Designing an antibody against a putative Se/S carrier domain

This site asks a binder to cover nonpolar and aromatic side chains while also satisfying the charges and exposed backbone of nearby loops. The target is a putative Se/S carrier protein-like domain-containing protein from Caloramator mitchellensis, and the binder is an antibody Fv. Every structure and outcome here reflects a computed picture of the interface, with nothing measured at the bench.

Target sequence: MRNYILFTSYNNGLRLSSILKDSGIKHTISPTPRELSTCCGISIMYEKNDEDEIKRLVEEKKVEVLGFFTLDKEIKSFYK

Starting design: VH: QVQLQQSGAELVKPGASVKLSCKASGYDFTFYRMHWVKQRPGQGLEWIGEIFPYTGEINYNQIFEGKATLTVDKSSTTAYLQLSSLTSEDSAVYYCAREDLSLERVDYWGQGTSVTVSS VL: DIVMTQSPSSLTVTAGEKVTMTCKSSQSLVGLLHPNRLVTWYQQIPGQPPKLLIYWASTRYSGVPDRFTGSGSGTDFTLTISSVQAEDLAVYYCQNLLGETVTFGVGTKLELK

In silico complex, binder last:
């Protein structure tokens, strides 16, 4: 299971990433899965257990997001 | 103007490795996926995989896992395809192509690099 | 995994004729915001790299002549050339972009008499 936050702009995605980093919340900026493709090419991948806290931060910091989505996907290969 | 300039033709021996390059210019390299595609003489297009330079995230066609390795160098805006344990079946033209993630559009292709594996 | 099935494998026609080639996907190619997306057509002229012809099933890429028309939805897609010209001698590939793996059709080769 993979959990994604989608955005309408790169700036919204980068801003939320900065807020999550400052709060010590594990996340990854990832290409938006093509199944969820919208108008923004990046998304934030996060752990489900952190979802309620992330939603609270989004509301508190007034970050514009398109939504929260879950896909049944395997872990991608990763190169440093 | 977007440009993908690929490295020159390779003549290599069976069992060797080769590393092909694709130099990108004219756009923000880090936020566009780079694809690699193989085409054997007289045959169709075969997708090898894709890499997202910002994170290094990769998806491989499973038949190329173990054969192909995708990397990027963000400072030189260059994508690389390494092919290992070469056989005659690896003789082909290899293309890089960029994808605009917002439009889901693979819009620019490199000129191709010919790899010939011979004893 | 999505399979893209192209037909016919080749066509031989006279210049000026209308040609139609098809591409069928094994599953519906629908995105969240763009319900008729993710089919892309490429033209590959002999000795050249592929080039983008049509994206989102029916949108012509910049510089593509309007004799090229993409259409279709769901699983059935077509590329039509309304009046074939000599420079249209090429192989035409369809491609899906949905999911983690990218797949190409095997191509339709267009030849002129």
């Amino acid at each position: 299971m993979r959990n994604y936050i989608l955005f309408t702009s790169y700036n919204n995605g980068l801003r939320l990433s900065s807020i999550l980093k400052d709060s010590g919340i594990k996340h990854t900026i990832s290409p938006t899965p093509r199944e969820l493709s919208t108008c923004c090419g990046i998304s934030i991948m996060y752990e489900k257990n952190d979802e309620d806290e992330i939603k609270r931060l989004v509301e508190e910091k007034k970050v514009e997001v398109l939504g929260f989505f879950t896909l049944d996907k395997e872990i991608k290969s990763f190169y440093k | 103007q977007v440009q993908l300039q690929q490295s020159g033709a390779e003549l290599v021996k069976p069992g060797a490795s080769v590393k092909l390059s694709c130099k990108a210019s004219g756009y923000d390299f880090t936020f566009y996926r780079m694809h690699w595609v193989k085409q054997r003489p007289g045959q169709g297009l075969e997708w090898i995989g894709e890499i997202f330079p910002y994170t290094g995230e990769i998806n491989y066609n499973q038949i190329f896992e173990g054969k192909a390795t995708l990397t990027v160098d963000k400072s030189s805006t260059t994508a690389y395809l390494q092919l290992s344990s070469l056989t005659s079946e690896d003789s082909a033209v290899y293309y890089c192509a960029r994808e605009d993630l917002s439009l889901e559009r693979v819009d620019y292709w490199g000129q191709g690099t010919s790899v010939t594996v011979s004893s | 995994d999505i399979v893209m099935t192209q037909s016919p494998s080749s066509l031989t026609v006279t210049a000026g004729e209308k040609v139609t080639m098809t591409c069928k996907s094994s599953q519906s190619l629908v995105g969240l915001l763009h319900p008729n997306r993710l089919v892309t057509w490429y033209q590959q002229i002999p000795g050249q790299p592929p080039k983008l012809l049509i994206y989102w099933a029916s949108t012509r890429y910049s510089g593509v002549p309007d004799r090229f028309t993409g259409s279709g939805s769901g699983t059935d897609f077509t590329l039509t050339i309304s009046s074939v010209q000599a420079e249209d001698l090429a192989v035409y590939y369809c491609q899906n972009l949905l999911g983690e793996t990218v797949t190409f059709g095997v191509g339709t080769k267009l030849e002129l008499k």

Numbering is sequential along each chain. Antibody residues are marked heavy or light, and unmarked residues are the target's. Each trial is compared with the baseline, the best design so far.

1. Heavy Phe52Ile replaces a CDR-H2 ring that rests against Pro31 and Ile42. The variant is predicted to bind more weakly and is dropped. Its placement is uncertain, but a branched side chain probably covers proline less well than a flat ring does.

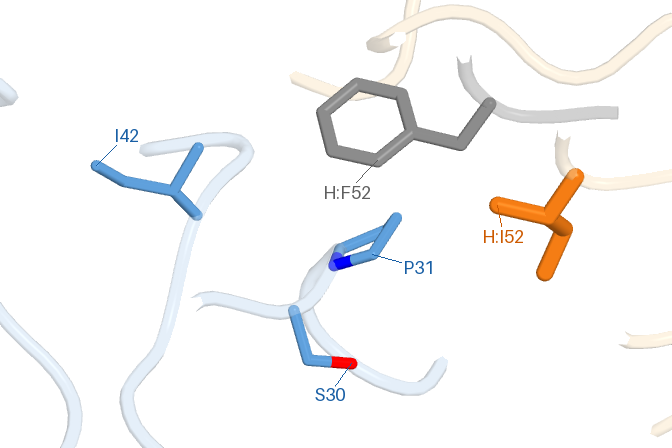
Heavy Phe52Ile near Ser30, Pro31 and Ile42, with the old side chain gray, the new one orange and target residues blue. Here and below, any dashes link polar atoms that lie close in one sampled model; a bond that most other predictions lack is treated as absent in the text.

2. Light Leu32Met + Leu97Pro changes one leucine lying against Leu36 and Phe69 and another whose backbone hydrogen-bonds to Arg34. Predicted binding is reduced, so the baseline stays. No reliable structure emerges. Proline may distort the loop beside Arg34, though either substitution could be responsible.

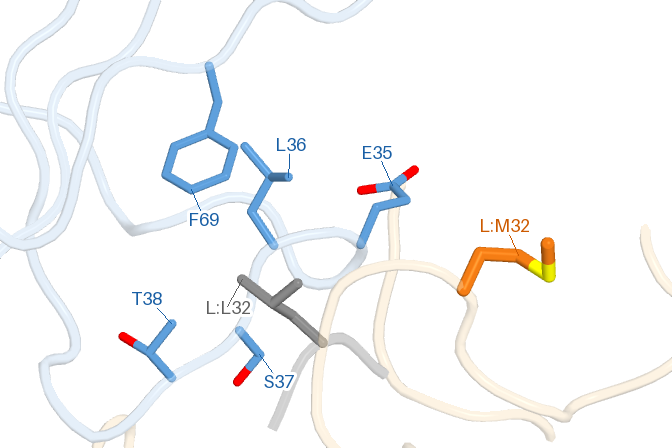
Light Leu32Met, overlaid on the baseline pose, near Leu36 and Phe69.

3. Heavy Tyr54His alters the ring that meets Ile29. Predicted binding is essentially unchanged, and tyrosine stays. Histidine still reaches Ile29, suggesting that a smaller ring suffices. Added contacts elsewhere, with Ser30 and Tyr79, bring no net benefit.

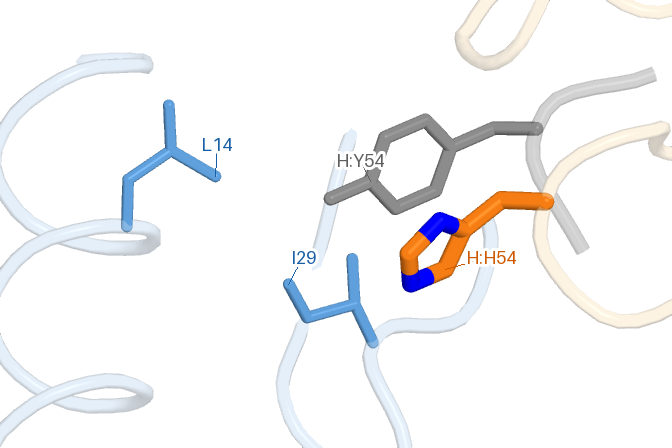
Heavy Tyr54His beside Leu14 and Ile29.

4. This trial combines heavy Gly56Asp + Ser102Gly with light Leu32Ile + Arg37Asp. Heavy Gly56 pairs with the Tyr79 backbone, and heavy Ser102 grazes Tyr10 and the loop around Cys40. Light Leu32 meets Leu36 and Phe69, while light Arg37 hydrogen-bonds to Ser37. Predicted binding is about the same, and the baseline stands. Without a dependable structure, tolerance cannot be told from effects that cancel.

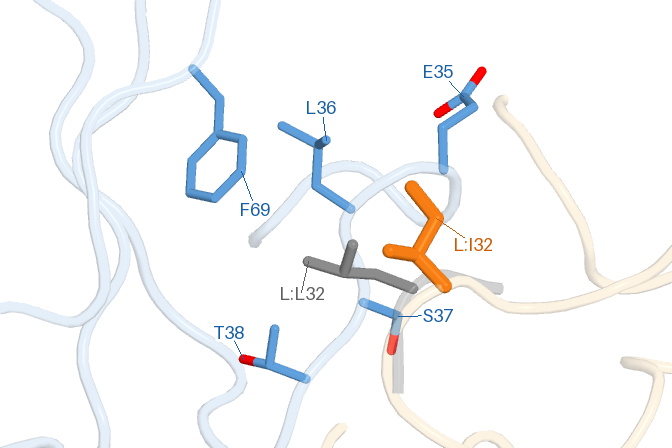
Light Leu32Ile, overlaid on the baseline pose, near Leu36 and Phe69.

5. Heavy Ser102Asp changes only that lightly engaged CDR-H3 serine. It is predicted to bind more tightly and becomes the baseline. The aspartate hydrogen-bonds to the Gly41 backbone, and light Glu100 gains a salt bridge with Lys76. A short carboxylate is a good acceptor for an exposed backbone NH, which likely explains the gain.

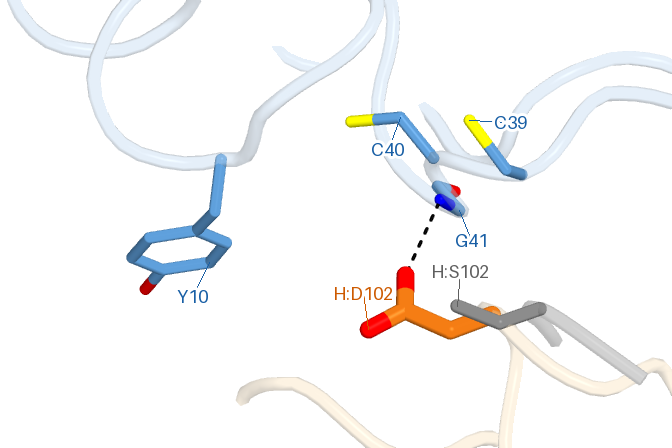
Heavy Ser102Asp with Tyr10, Cys39, Cys40 and Gly41.

6. Heavy Tyr54Leu + Leu101Phe accompanies light Leu97Lys. The old residues contact Ile29, the Pro31 and Gly41 pair, and Arg34, respectively. Predicted binding is sharply reduced, and the set is discarded. The geometry is unresolved, but phenylalanine might crowd Gly41, and lysine might repel Arg34.

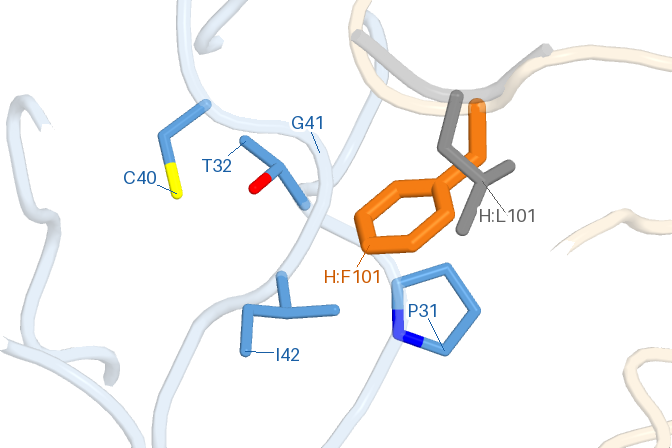
Heavy Leu101Phe, overlaid on the baseline pose, near Pro31, Gly41 and Ile42.

7. Heavy Thr55Phe enlarges a residue that sits against Phe78. This is predicted to impair binding, so threonine remains. No trustworthy arrangement is found. Although two aromatic rings can pack well together, there may be too little room here.

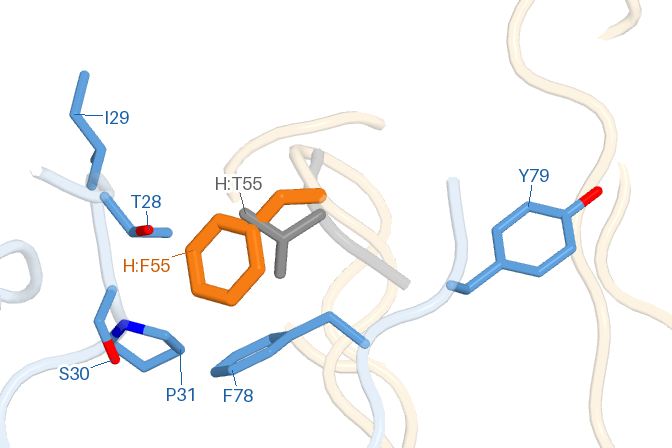
Heavy Thr55Phe near Thr28, Ile29 and Phe78.

8. Heavy Phe31His joins light Leu33Asp + Leu38Ile + Val102Gly. Heavy Phe31 covers Tyr10 and Ile42, light Leu33 touches Thr38, and the other two only brush Arg34. The variant is predicted to bind much more weakly and is set aside. Its contacts are uncertain, but putting polar groups where nonpolar ones packed is a plausible cost.

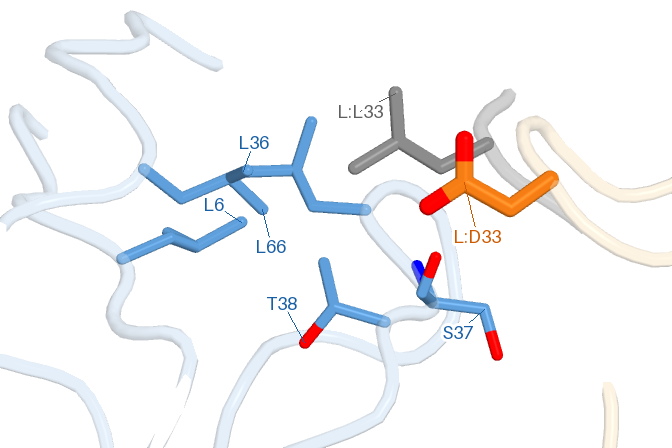
Light Leu33Asp near Leu6, Leu36 and Thr38.

9. Heavy Phe31Gln comes with light Leu32Tyr + Leu33Phe + Arg37Leu. Heavy Phe31 lies on Tyr10 and Ile42. Light Leu32 meets Phe69 and the Glu35 backbone, light Leu33 meets Thr38, and light Arg37 now skims Ser37 and Thr38. Predicted binding is reduced, leaving the baseline in place. With no firm structure, both the lost heavy-chain ring and the bulkier CDR-L1 are suspects.

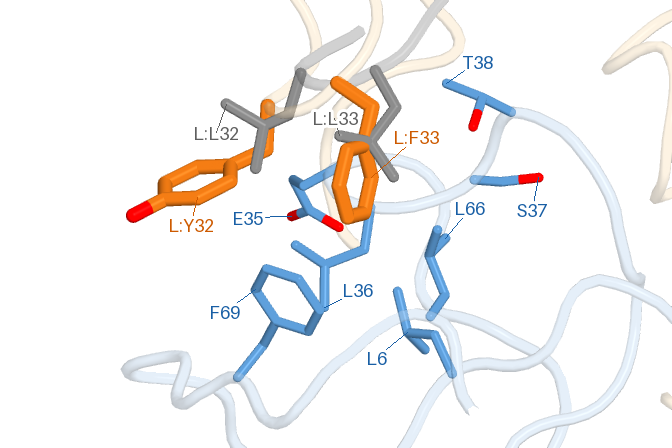
Light Leu32Tyr + Leu33Phe near Leu36, Thr38 and Phe69.

10. Heavy Thr55Ser trims the neighbor of Phe78, while light Gly31Asn adds a side chain where glycine scarcely reaches Glu35. The pair is predicted to improve binding, and both carry forward. Serine still meets Phe78, and asparagine hydrogen-bonds to the Arg34 backbone and rests against Ser37. That new bond may outweigh packing lost at Glu35 and Thr38, though neither substitution is tested alone.

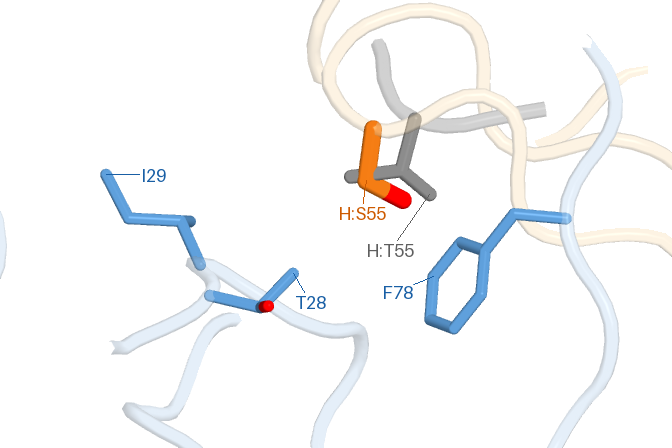
Heavy Thr55Ser beside Thr28, Ile29 and Phe78.

11. Heavy Phe52Gly + Asn59His is paired with light Leu32Met + Leu97Asn. Heavy Phe52 covers Ser30 and Pro31, and heavy Asn59 hydrogen-bonds to Lys76. Light Leu32 grazes Glu35 and Leu36, and light Leu97 engages Arg34. Predicted binding is greatly reduced, and nothing is kept. The structure is unreliable, but losing the ring over Pro31 probably contributes, as in trial 1.

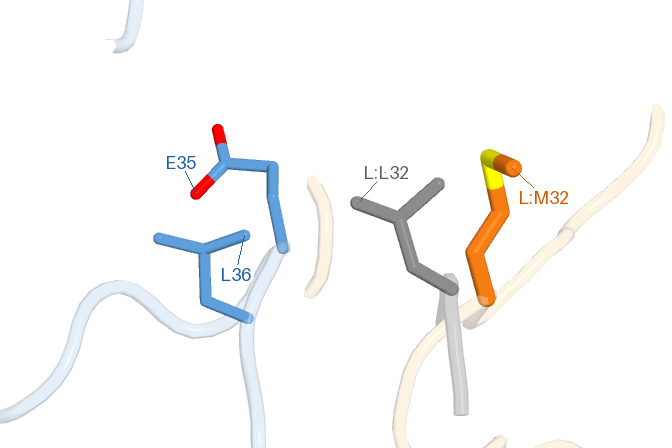
Light Leu32Met, overlaid on the baseline pose, near Glu35 and Leu36.

12. Heavy Leu101Ile + Glu104Asn and light Val102Leu alter, in order, packing at Pro31 and Gly41, a hydrogen bond to Ser37, and a faint contact with Arg34. Predicted binding is improved, making this the baseline. Each new residue keeps its predecessor's partners. Some packing is gained at Glu35 and Ser37, but light Leu97 and Gly99 lose their backbone bonds to Arg34, so the contacts do not clearly explain the result.

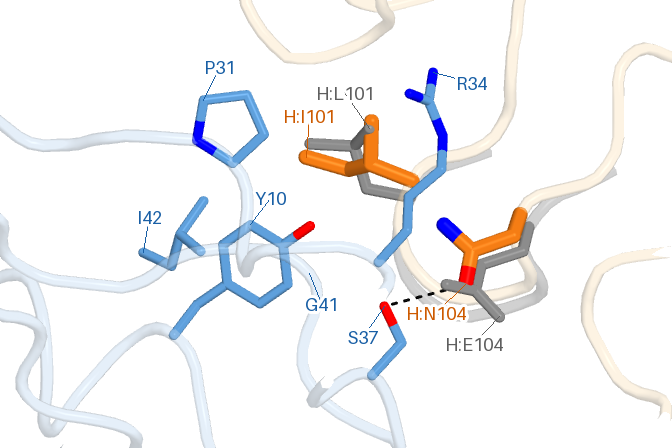
Heavy Leu101Ile + Glu104Asn with Pro31, Ser37 and Gly41.

13. Heavy Leu103Tyr is combined with light Val30Arg + Arg37Asn + Leu98Tyr. The first two positions have no lasting target contact. Light Arg37 touches Ser37 and hydrogen-bonds to the Thr38 backbone, and light Leu98 lies against Glu35. The design is predicted to bind more tightly, and all four are adopted. Of the new residues, only light Tyr98 steadily meets the target, at Glu35. Light Asn31 shifts its hydrogen bonding from Arg34 to Ser37, while light Leu32 and Leu33 gain packing on Glu35 and Leu36. The benefit may therefore come indirectly, through a better-seated CDR-L1.

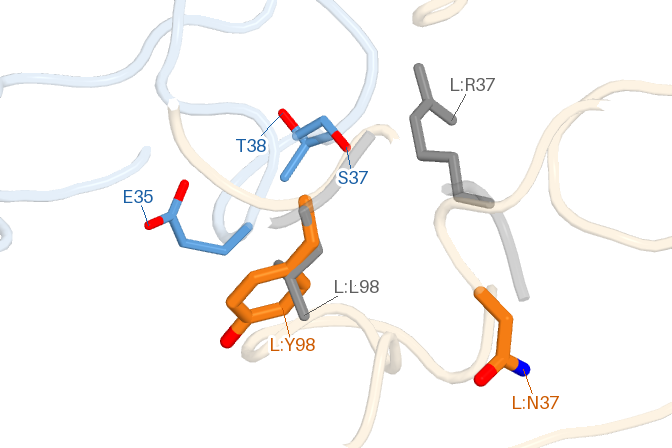
Light Arg37Asn + Leu98Tyr near Glu35, Ser37 and Thr38.

14. Heavy Asn59Ser + Asp102Gln + Asn104Leu goes with light Leu38Ile. Heavy Asn59 brushes Lys76, heavy Asp102 hydrogen-bonds to Tyr10 and Gly41, heavy Asn104 bonds to Ser37, and light Leu38 rests on Arg34. Predicted binding is effectively unchanged, so the baseline holds. Serine bonds to Lys76 and glutamine to the Cys39 backbone, leucine lies against Arg34 and Ser37, and isoleucine stays on Arg34. Heavy Glu57 loses its Lys76 salt bridge. The gains and losses appear to balance.

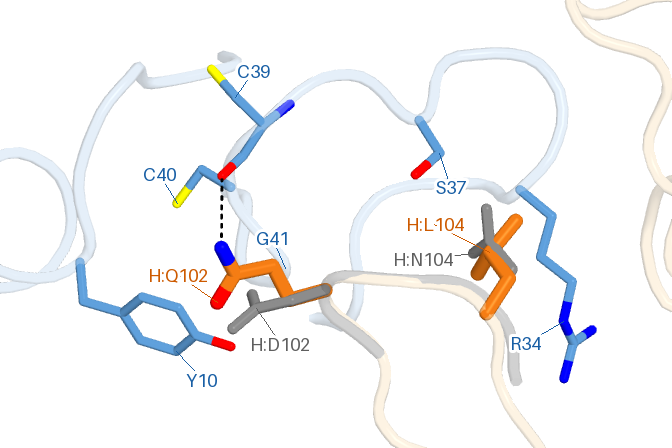
Heavy Asp102Gln + Asn104Leu with Tyr10, Arg34, Ser37 and Cys39.

15. Heavy Phe52Tyr + Asn59Tyr and light Asn31Gln + Leu32Phe enlarge four side chains. In order, the originals contact Ser30 and Pro31, Lys76 (faintly), Ser37, and Glu35 and Leu36. The set is predicted to impair binding severely and is dropped. Heavy Tyr52 and light Phe32 keep those partners, but heavy Tyr59 meets Lys73 and Ile75, and light Gln31 trades Ser37 for Glu35 and the Arg34 backbone. Heavy Phe31 leaves Tyr10 and Ile42, and heavy Arg33 nears the like-charged Lys73. The added bulk may shift the whole antibody.

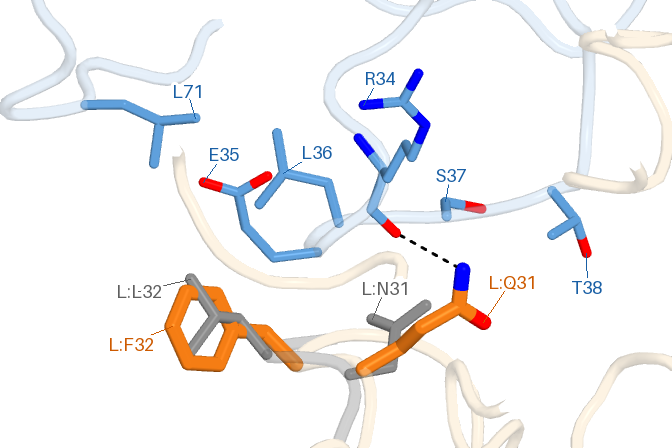
Light Asn31Gln + Leu32Phe with Arg34, Glu35, Leu36 and Ser37.

The best design is that of trial 13, which has a confidently modelled interface and is predicted to bind much more tightly than the start. It carries heavy Thr55Ser + Leu101Ile + Ser102Asp + Leu103Tyr + Glu104Asn and light Val30Arg + Gly31Asn + Arg37Asn + Leu98Tyr + Val102Leu.

Final design: VH: QVQLQQSGAELVKPGASVKLSCKASGYDFTFYRMHWVKQRPGQGLEWIGEIFPYSGEINYNQIFEGKATLTVDKSSTTAYLQLSSLTSEDSAVYYCAREDIDYNRVDYWGQGTSVTVSS VL: DIVMTQSPSSLTVTAGEKVTMTCKSSQSLRNLLHPNNLVTWYQQIPGQPPKLLIYWASTRYSGVPDRFTGSGSGTDFTLTISSVQAEDLAVYYCQNLYGETLTFGVGTKLELK

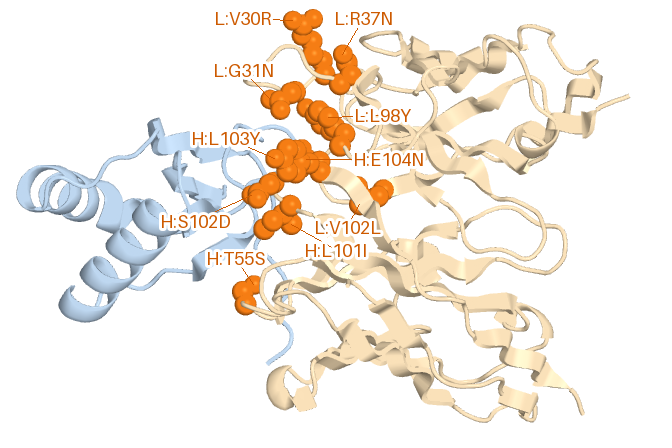
The final complex, with the target pale blue, the antibody pale orange and side chains that differ from the start as orange spheres.

For this target, the predictions favor nonpolar cover beside short polar side chains. Phenylalanine suits heavy 52, over Pro31, and heavy 31, over Tyr10 and Ile42. Aliphatic residues suit heavy 101 and light 32 and 33, while heavy 55 appears to need something small. Aspartate at heavy 102, reaching Gly41, is the one gain isolated to a single substitution, and asparagines at heavy 104 and light 31 serve Ser37.

The modelled interface also relies on features that go largely untested. Heavy Glu50 and Glu99 pair with Arg34, heavy Glu57 and light Glu100 meet the basic residues around Lys76, and heavy Gly56 and Ile58 pair with the backbone of Tyr79 and Ser77.

The predictions most directly discourage swapping the heavy 52 ring for isoleucine or putting a large ring at heavy 55. Polar residues at heavy 31, aromatics at light 32 and replacements for light Leu97 also look unfavorable, though that evidence comes only from combined substitutions.